Biochemist: The target is an archaeal dinitrogenase iron-molybdenum cofactor biosynthesis domain-containing protein.

Target sequence: MIKIAIPTSKGGLEDKVHESLVRAETFTLVEVKDGKIERIEVVENPHKNEPYGAGSKVAIFLVNNGVNILLTPMDCPKGKAILEAGGVKIIKVKQGKSVKEVIEAFQSSSSGYSLQ

Starting binder: SEEESLSAMQERIMREILREFRKNFEKKRKEIDESGGGEEAEEAKRRLARRYYRISIAIYKAFRNDNDDDDDAQ

Backbone model:
């Protein structure tokens, strides 16, 4: 089971990658097992309006949600070290692509790793 | 409170994050203890402790750097 996080607005497979990791309205959490989507969950970003420390708080939020992979349009300098220490692999994707598109692209590029 | 300096605010936020993260760690450790004993439970606790330590250090380092641009304003 691999849990993939994507910053989104409304959330879901048909939504688009949000332009900002830290200010996204939601995160779409996609659980994949044996190359199949097993579950999709949309969670509100509790830190989207934090004036300070939001990047670090988002990073911890994702770690506490058991996220293994983050597909994100932008780096998060403050959160990057926390995410990496929590075992989250950070992969940059283009904003505006659908969640479905970036999940499919990830699955295709990861076929050489025995990840399905 | 009133005119908290940026440095003091950063430290307060860091401590808040560390406190909540510690509570999460203690909860998970208690759950392992309640699942029974044995070597598997002790190894799970050691793995959890190493993970907690590593992440705590990353939190501390993130707030020690003065380059505090929240990842973007958008």
């Amino acid at each position: 089971m691999i849990k993939i996080a994507i910053p989104t607005s409304k959330g879901g497979l048909e939504d688009k990658v949000h332009e900002s990791l830290v200010r996204a309205e939601t995160f779409t959490l996609v659980e994949v097992k044996d190359g199949k989507i097993e579950r999709i969950e949309v969670v509100e970003n509790p830190h989207k309006n934090e004036p300070y420390g939001a990047g670090s708080k988002v990073a911890i939020f994702l770690v506490n949600n058991g996220v293994n992979i983050l597909l994100t349009p932008m780096d998060c300098p403050k959160g990057k070290a926390i995410l990496e220490a929590g075992g989250v692999k950070i992969i940059k994707v283009k904003q505006g692509k659908s969640v479905k598109e970036v999940i499919e692209a990830f699955q295709s590029s990861s076929s050489g790793y025995s990840l399905q | 409170s009133e005119e908290e300096s940026l440095s003091a605010m950063q430290e307060r936020i860091m401590r808040e994050i560390l406190r909540e993260f510690r509570k999460n760690f203690e909860k998970k450790r208690k759950e392992i203890d309640e699942s029974g004993g044995g070597e598997e439970a002790e190894e799970a606790k050691r793995r959890l402790a190493r993970r907690y330590y590593r992440i705590s250090i990353a939190i501390y380092k993130a707030f020690r750097n003065d380059n505090d641009d929240d990842d973007d304003a958008q």

Structural biologist: All structures and binding effects here are computed predictions, so experiments might show something different.

Biochemist: The first trial changes binder Phe63 to Tyr and Asp69 to Ile. What happens?

Structural biologist: The pair is predicted to strengthen binding and becomes the reference, the best design so far, on which trials build. Tyr63's added hydroxyl allows a hydrogen bond to target Ser56, and the residue also meets target Lys78. Asp69 only grazed that lysine, whereas Ile69 rests against target Tyr52. Either change could be responsible.

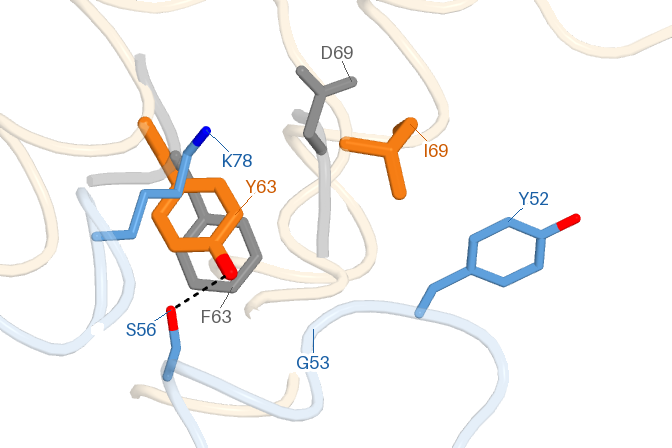
Phe63 to Tyr and Asp69 to Ile, with old side chains gray, new ones orange, and target Tyr52, Ser56 and Lys78 blue. Here and below, any dashes link polar atoms that lie close in one sampled model; the text follows the consensus of the predictions, so the two can differ.

Biochemist: What about Lys28 to Asn, Arg51 to Gln and Ala62 to Leu?

Structural biologist: Predicted binding hardly moves, so the reference stays. Leu62 reaches beyond target Lys78 to Ala81 and Ile82, and Gln51 keeps arginine's hydrogen bond to the target Gly86 backbone. Asn28 loses a faint contact. The added packing brings no net benefit.

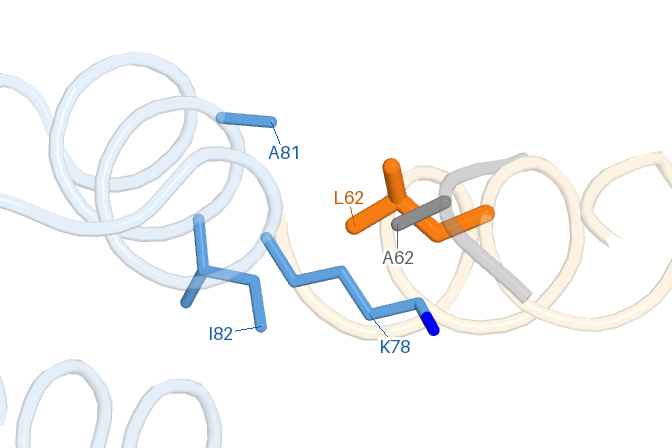
Ala62 to Leu, beside target Lys78, Ala81 and Ile82.

Biochemist: And Met9 to Arg with Phe21 to Leu?

Structural biologist: This is predicted to strengthen binding, and both carry forward. Arg9 lies against target Tyr52 as methionine did, but adds a hydrogen bond. The smaller Leu21 only brushes target Ile60, while binder Ile13 and Ile17 gain contacts, so the first helix may settle differently.

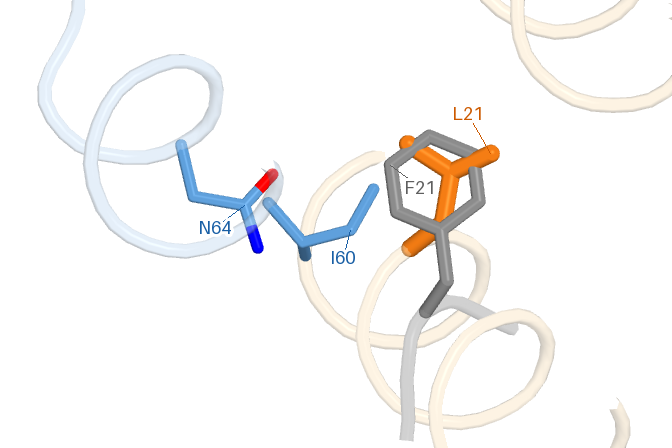
Phe21 to Leu, near target Ile60 and Asn64.

Biochemist: How do Gln10 to Met and Glu20 to Lys fare?

Structural biologist: They are predicted to weaken binding greatly and are dropped. Both original residues made only glancing contacts, and the variant cannot be placed reliably. Repulsion between Lys20 and target Lys57 is possible, but that is conjecture.

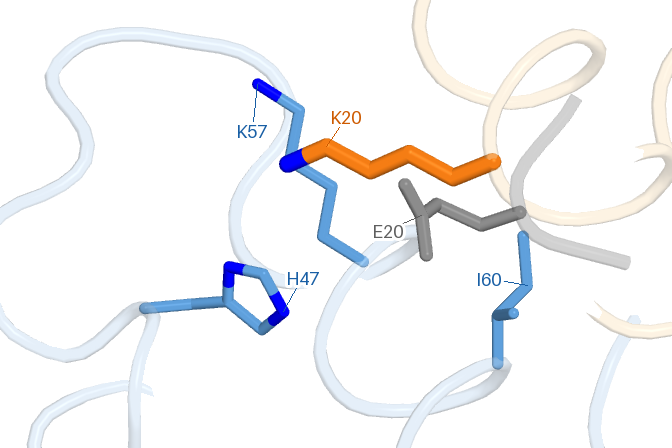
Glu20 to Lys, with target His47, Lys57 and Ile60.

Biochemist: Arg9 to Glu, with Leu21 back to Phe?

Structural biologist: Binding is predicted to weaken, so neither is kept. Phe21 regains its contact with target Ile60, but Glu9 loses the hydrogen bond and most of the contact with target Tyr52. An aromatic ring probably suits arginine's long, cationic side chain better than a carboxylate.

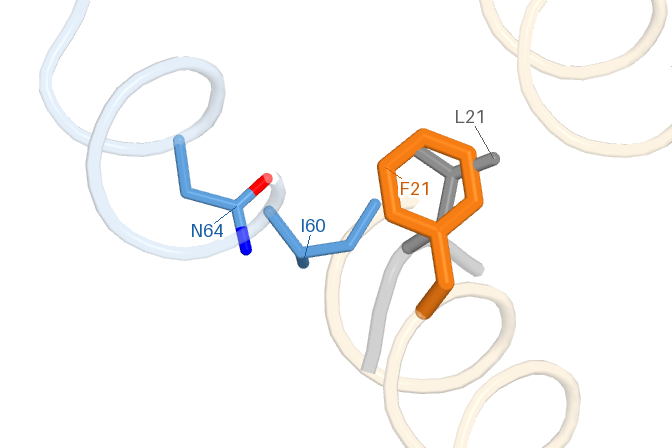
Leu21 to Phe, near target Ile60 and Asn64.

Biochemist: What if Leu21 to Phe comes with Ile13 to Val and Asp72 to Ser?

Structural biologist: That too is predicted to weaken binding, and the reference holds. The shorter Val13 no longer reaches target Gly53. Ser72 finds other hydrogen bonds but gives up those to the backbone of target Gly53 and Ala54, a site that may favor aspartate's charge. Phe21 could also share the blame.

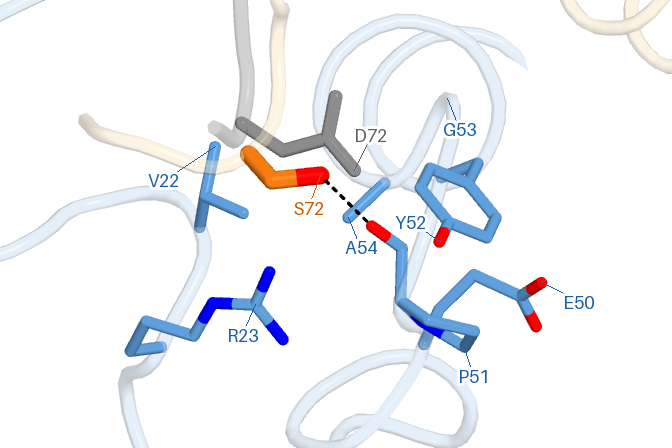
Asp72 to Ser, among target Arg23, Pro51, Gly53 and Ala54.

Biochemist: Next come Glu20 to Leu, Asn24 to Gly and Arg51 to Gln.

Structural biologist: Together they are predicted to strengthen binding, making a new reference. Leu20 lies along target Lys57, and its backbone hydrogen-bonds to target Asn64. Gly24 largely withdraws from that asparagine, perhaps making room for binder Lys28 and Tyr52, which now engage it. Gln51 preserves the bond to target Gly86.

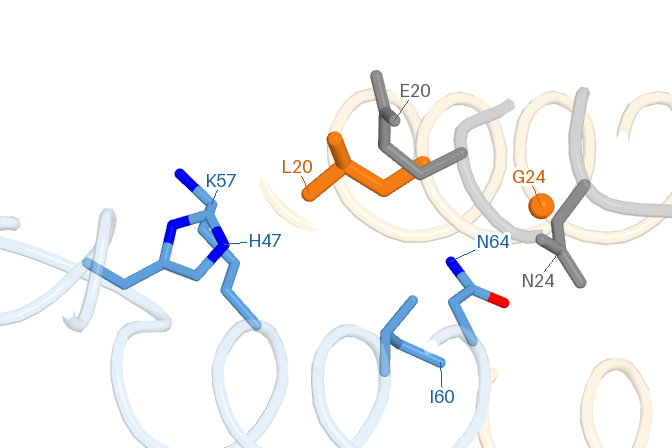
Glu20 to Leu and Asn24 to Gly, with target Lys57, Ile60 and Asn64.

Biochemist: Glu16 to Met, Ile55 to Leu and Tyr63 to Ile?

Structural biologist: These are predicted to weaken binding sharply and are discarded. No dependable bound structure emerges. Methionine cannot replace Glu16's salt bridge to target Lys57, nor isoleucine Tyr63's hydrogen bond to target Ser56, and Leu55 may fit differently against target Ala85 and Gly86.

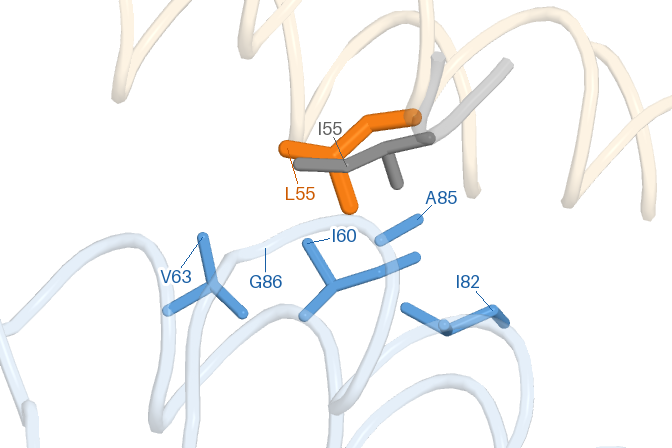
Ile55 to Leu, with target Val63, Ala85 and Gly86.

Biochemist: What of Ile13 to Met, Asn67 to Phe and Gln74 to Val?

Structural biologist: The set is predicted to weaken binding, so it is left behind. Met13 adds contact with target Gly53, Val74 adds target Met74 and Cys76, and binder position 67 stays off the interface. These contacts do not explain the loss.

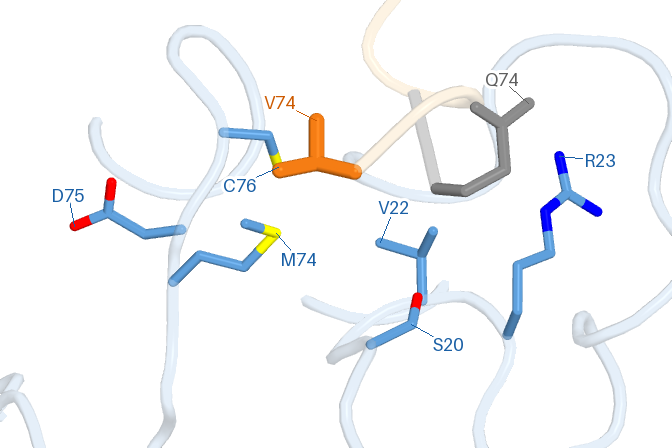
Gln74 to Val, near target Ser20, Met74 and Cys76.

Biochemist: And Arg9 to Lys, Gly24 to Pro and Ala73 to Ser?

Structural biologist: The reference stays, as these are predicted to weaken binding. Lys9 keeps the charge yet scarcely reaches target Tyr52. Pro24 touches target Asn64 but may distort the helix, since binder Leu20 and Lys28 lose their hydrogen bonds to the target. Position 73 has no lasting contact either way.

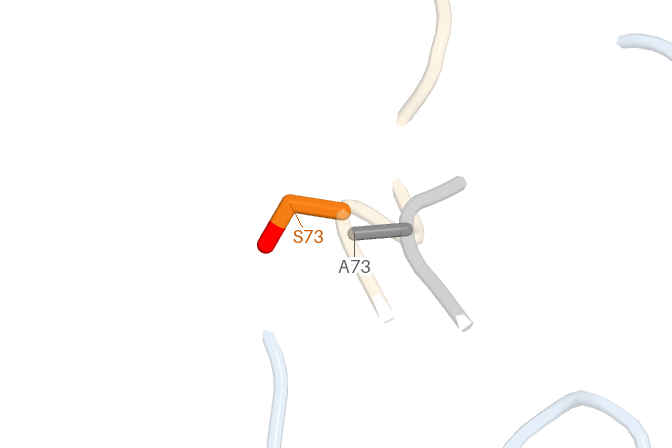
Ala73 to Ser, with no target residue close enough to draw.

Biochemist: Lys28 to Asn with Ile57 to Ala?

Structural biologist: Binding is predicted to stay about level, and neither is adopted. Asn28 bonds to the target backbone at Asn64 instead of Val63, apparently a fair exchange. Binder position 57 has no steady partner before or after.

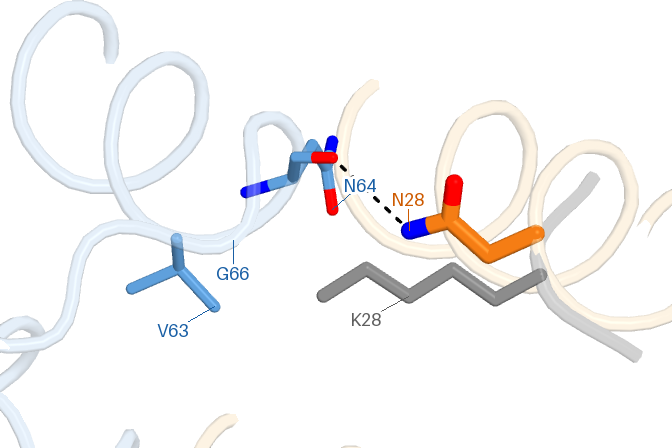
Lys28 to Asn, beside target Val63, Asn64 and Gly66.

Biochemist: How about Leu20 back to Glu, with Leu21 to Met?

Structural biologist: The prediction is essentially unchanged, and so is the reference. Met21 meets target Ile60 as leucine now does. Glu20 loses contact with target Lys57 but keeps its backbone bond to target Asn64, suggesting that leucine is dispensable there.

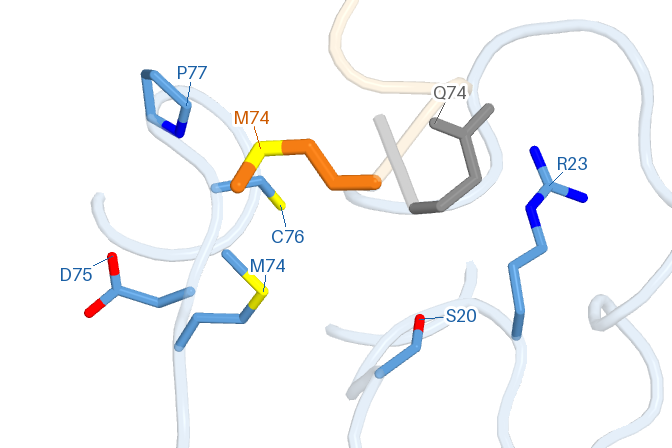
Gln74 to Met, near target Ser20, Met74, Asp75 and Cys76.

Biochemist: And the trial just before that one, Glu16 to Leu with Gln74 to Met, against the same reference?

Structural biologist: It is predicted to weaken binding and is dropped. The new methionine keeps its backbone bond to target Ser20 and adds contact with target Met74, Asp75 and Cys76. Leu16, however, forfeits the salt bridge to target Lys57, which is plausibly the cost.

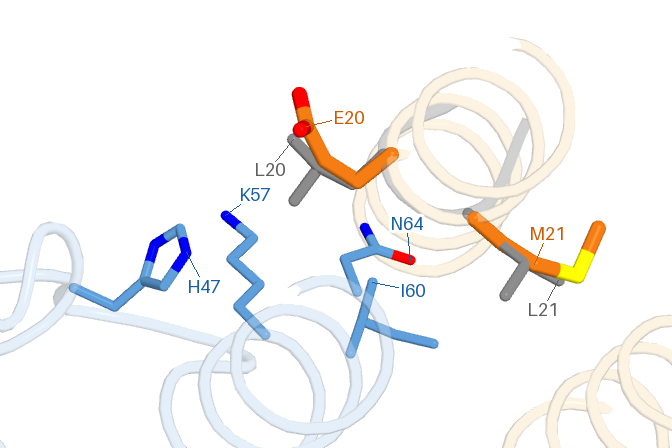
Leu20 to Glu and Leu21 to Met, with target Lys57, Ile60 and Asn64.

Biochemist: Then Glu16 to Met, Leu21 to Ile and Ala58 to Gly?

Structural biologist: They are predicted to weaken binding severely, so none survives. The binder has no trustworthy placement. Met16 cannot form the salt bridge to target Lys57, and Ile21 and Gly58 both favor helices less than the residues they replace, so several causes are possible.

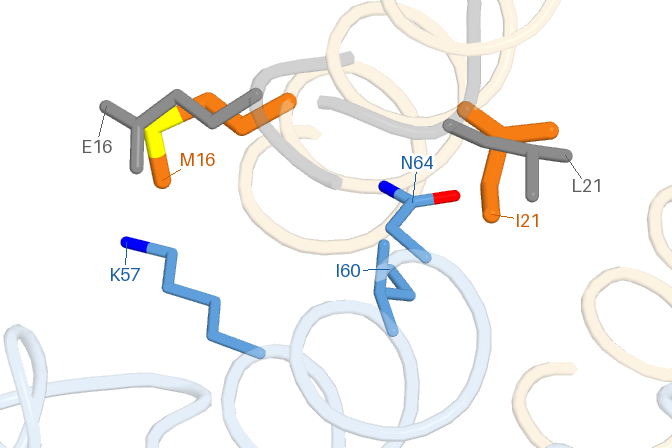
Leu21 to Ile and Glu16 to Met, with target Lys57, Ile60 and Asn64.

Biochemist: What follows from Glu42 to Arg, Ile59 to Val and Ala62 to Leu?

Structural biologist: Binding is predicted to strengthen, and all three enter the reference. Leu62 again extends to target Ala81 and Ile82, Val59 retains contact with that isoleucine, and position 42 stays clear of the target. Leu62 brought no net gain earlier, so its context seems to matter; perhaps the smaller Val59 gives it room.

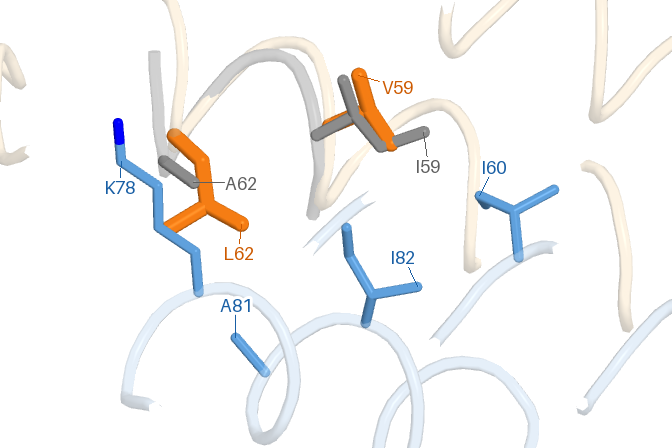
Ala62 to Leu and Ile59 to Val, with target Lys78, Ala81 and Ile82.

Biochemist: Binder Lys28 to Glu, Tyr52 to Ile and Tyr63 to Arg?

Structural biologist: This trio is predicted to weaken binding greatly and is rejected. Positions 28 and 52 let go of target Val63 and Asn64, and position 63 loses target Ser56 and Lys78. Each had supplied both packing and a hydrogen bond, so none can be singled out.

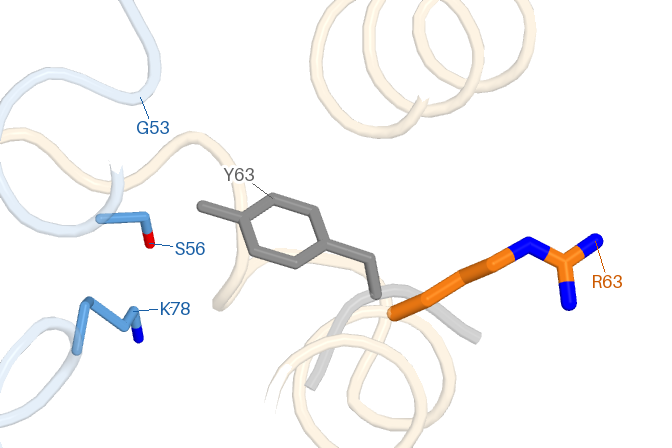
Tyr63 to Arg, with target Gly53, Ser56 and Lys78.

Biochemist: Phe25 to Ala and Lys28 to Arg?

Structural biologist: Predicted binding is much the same, leaving the reference in place. Arg28 reproduces lysine's contacts with target Val63 and Asn64, and position 25 only skims that asparagine with or without its ring.

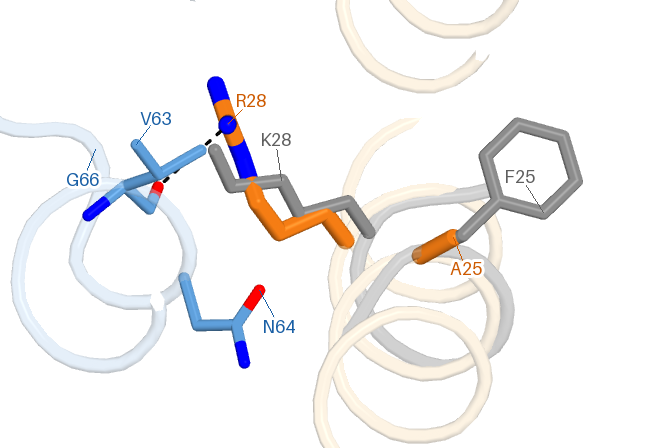
Lys28 to Arg and Phe25 to Ala, near target Val63 and Asn64.

Biochemist: And Ala49 to Arg with Ala58 to Val?

Structural biologist: No real shift in binding is predicted, so neither is kept. Val58 nestles against target Ala81, Ile82 and Ala85, a patch alanine hardly reached, but binder Tyr52 loses target Val63 and Asn64, possibly cancelling the gain. Position 49 remains without a steady contact.

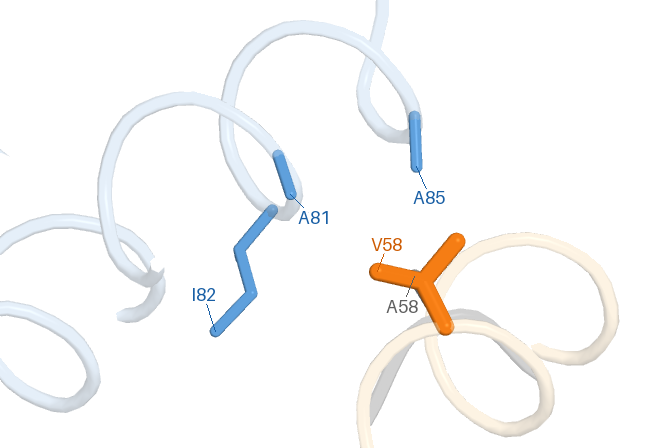
Ala58 to Val, beside target Ala81, Ile82 and Ala85.

Biochemist: Which design is best overall?

Structural biologist: The current reference, whose changes together are predicted to strengthen binding greatly over the start. It carries Arg9, Leu20, Leu21, Gly24, Arg42, Gln51, Val59, Leu62, Tyr63 and Ile69.

Final binder: SEEESLSARQERIMREILRLLRKGFEKKRKEIDESGGGEEAREAKRRLARQYYRISIAVYKLYRNDNDIDDDAQ

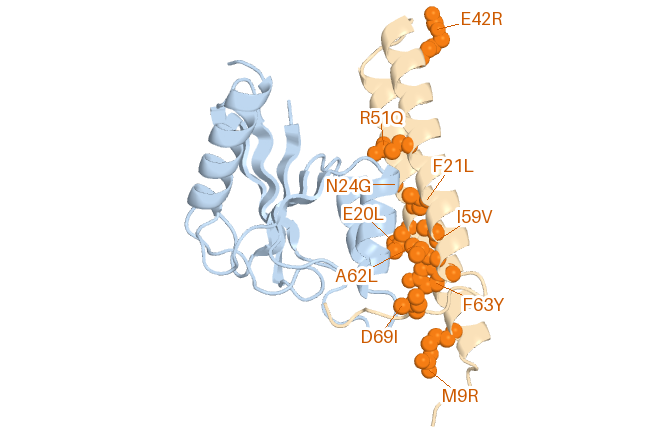
The final complex, with the target pale blue, the binder pale orange and side chains that differ from the start as orange spheres.

Biochemist: So what does this target want from a binder?

Structural biologist: Changes came in groups, so individual preferences are inferences. On the binder's first helix, the predictions favor Arg9 against target Tyr52, an acidic residue at 16 for target Lys57, aliphatic side chains at 13, 17 and 21 along the target surface from Tyr52 to Ile60, and a hydrogen-bond donor at 28.

On the second helix, they favor tyrosines at 52 and 63, bonding to target Asn64 and Ser56, with nonpolar residues at 55, 59 and 62 covering the patch around target Ile82 and Ala85. In the tail, they favor Asp72 against the target backbone.

Avoid stripping out those polar partners, and be wary of Lys20, Phe21 or Pro24 in the binder. Extra nonpolar contact often fails to improve predicted binding, particularly when a salt bridge or hydrogen bond is lost along the way.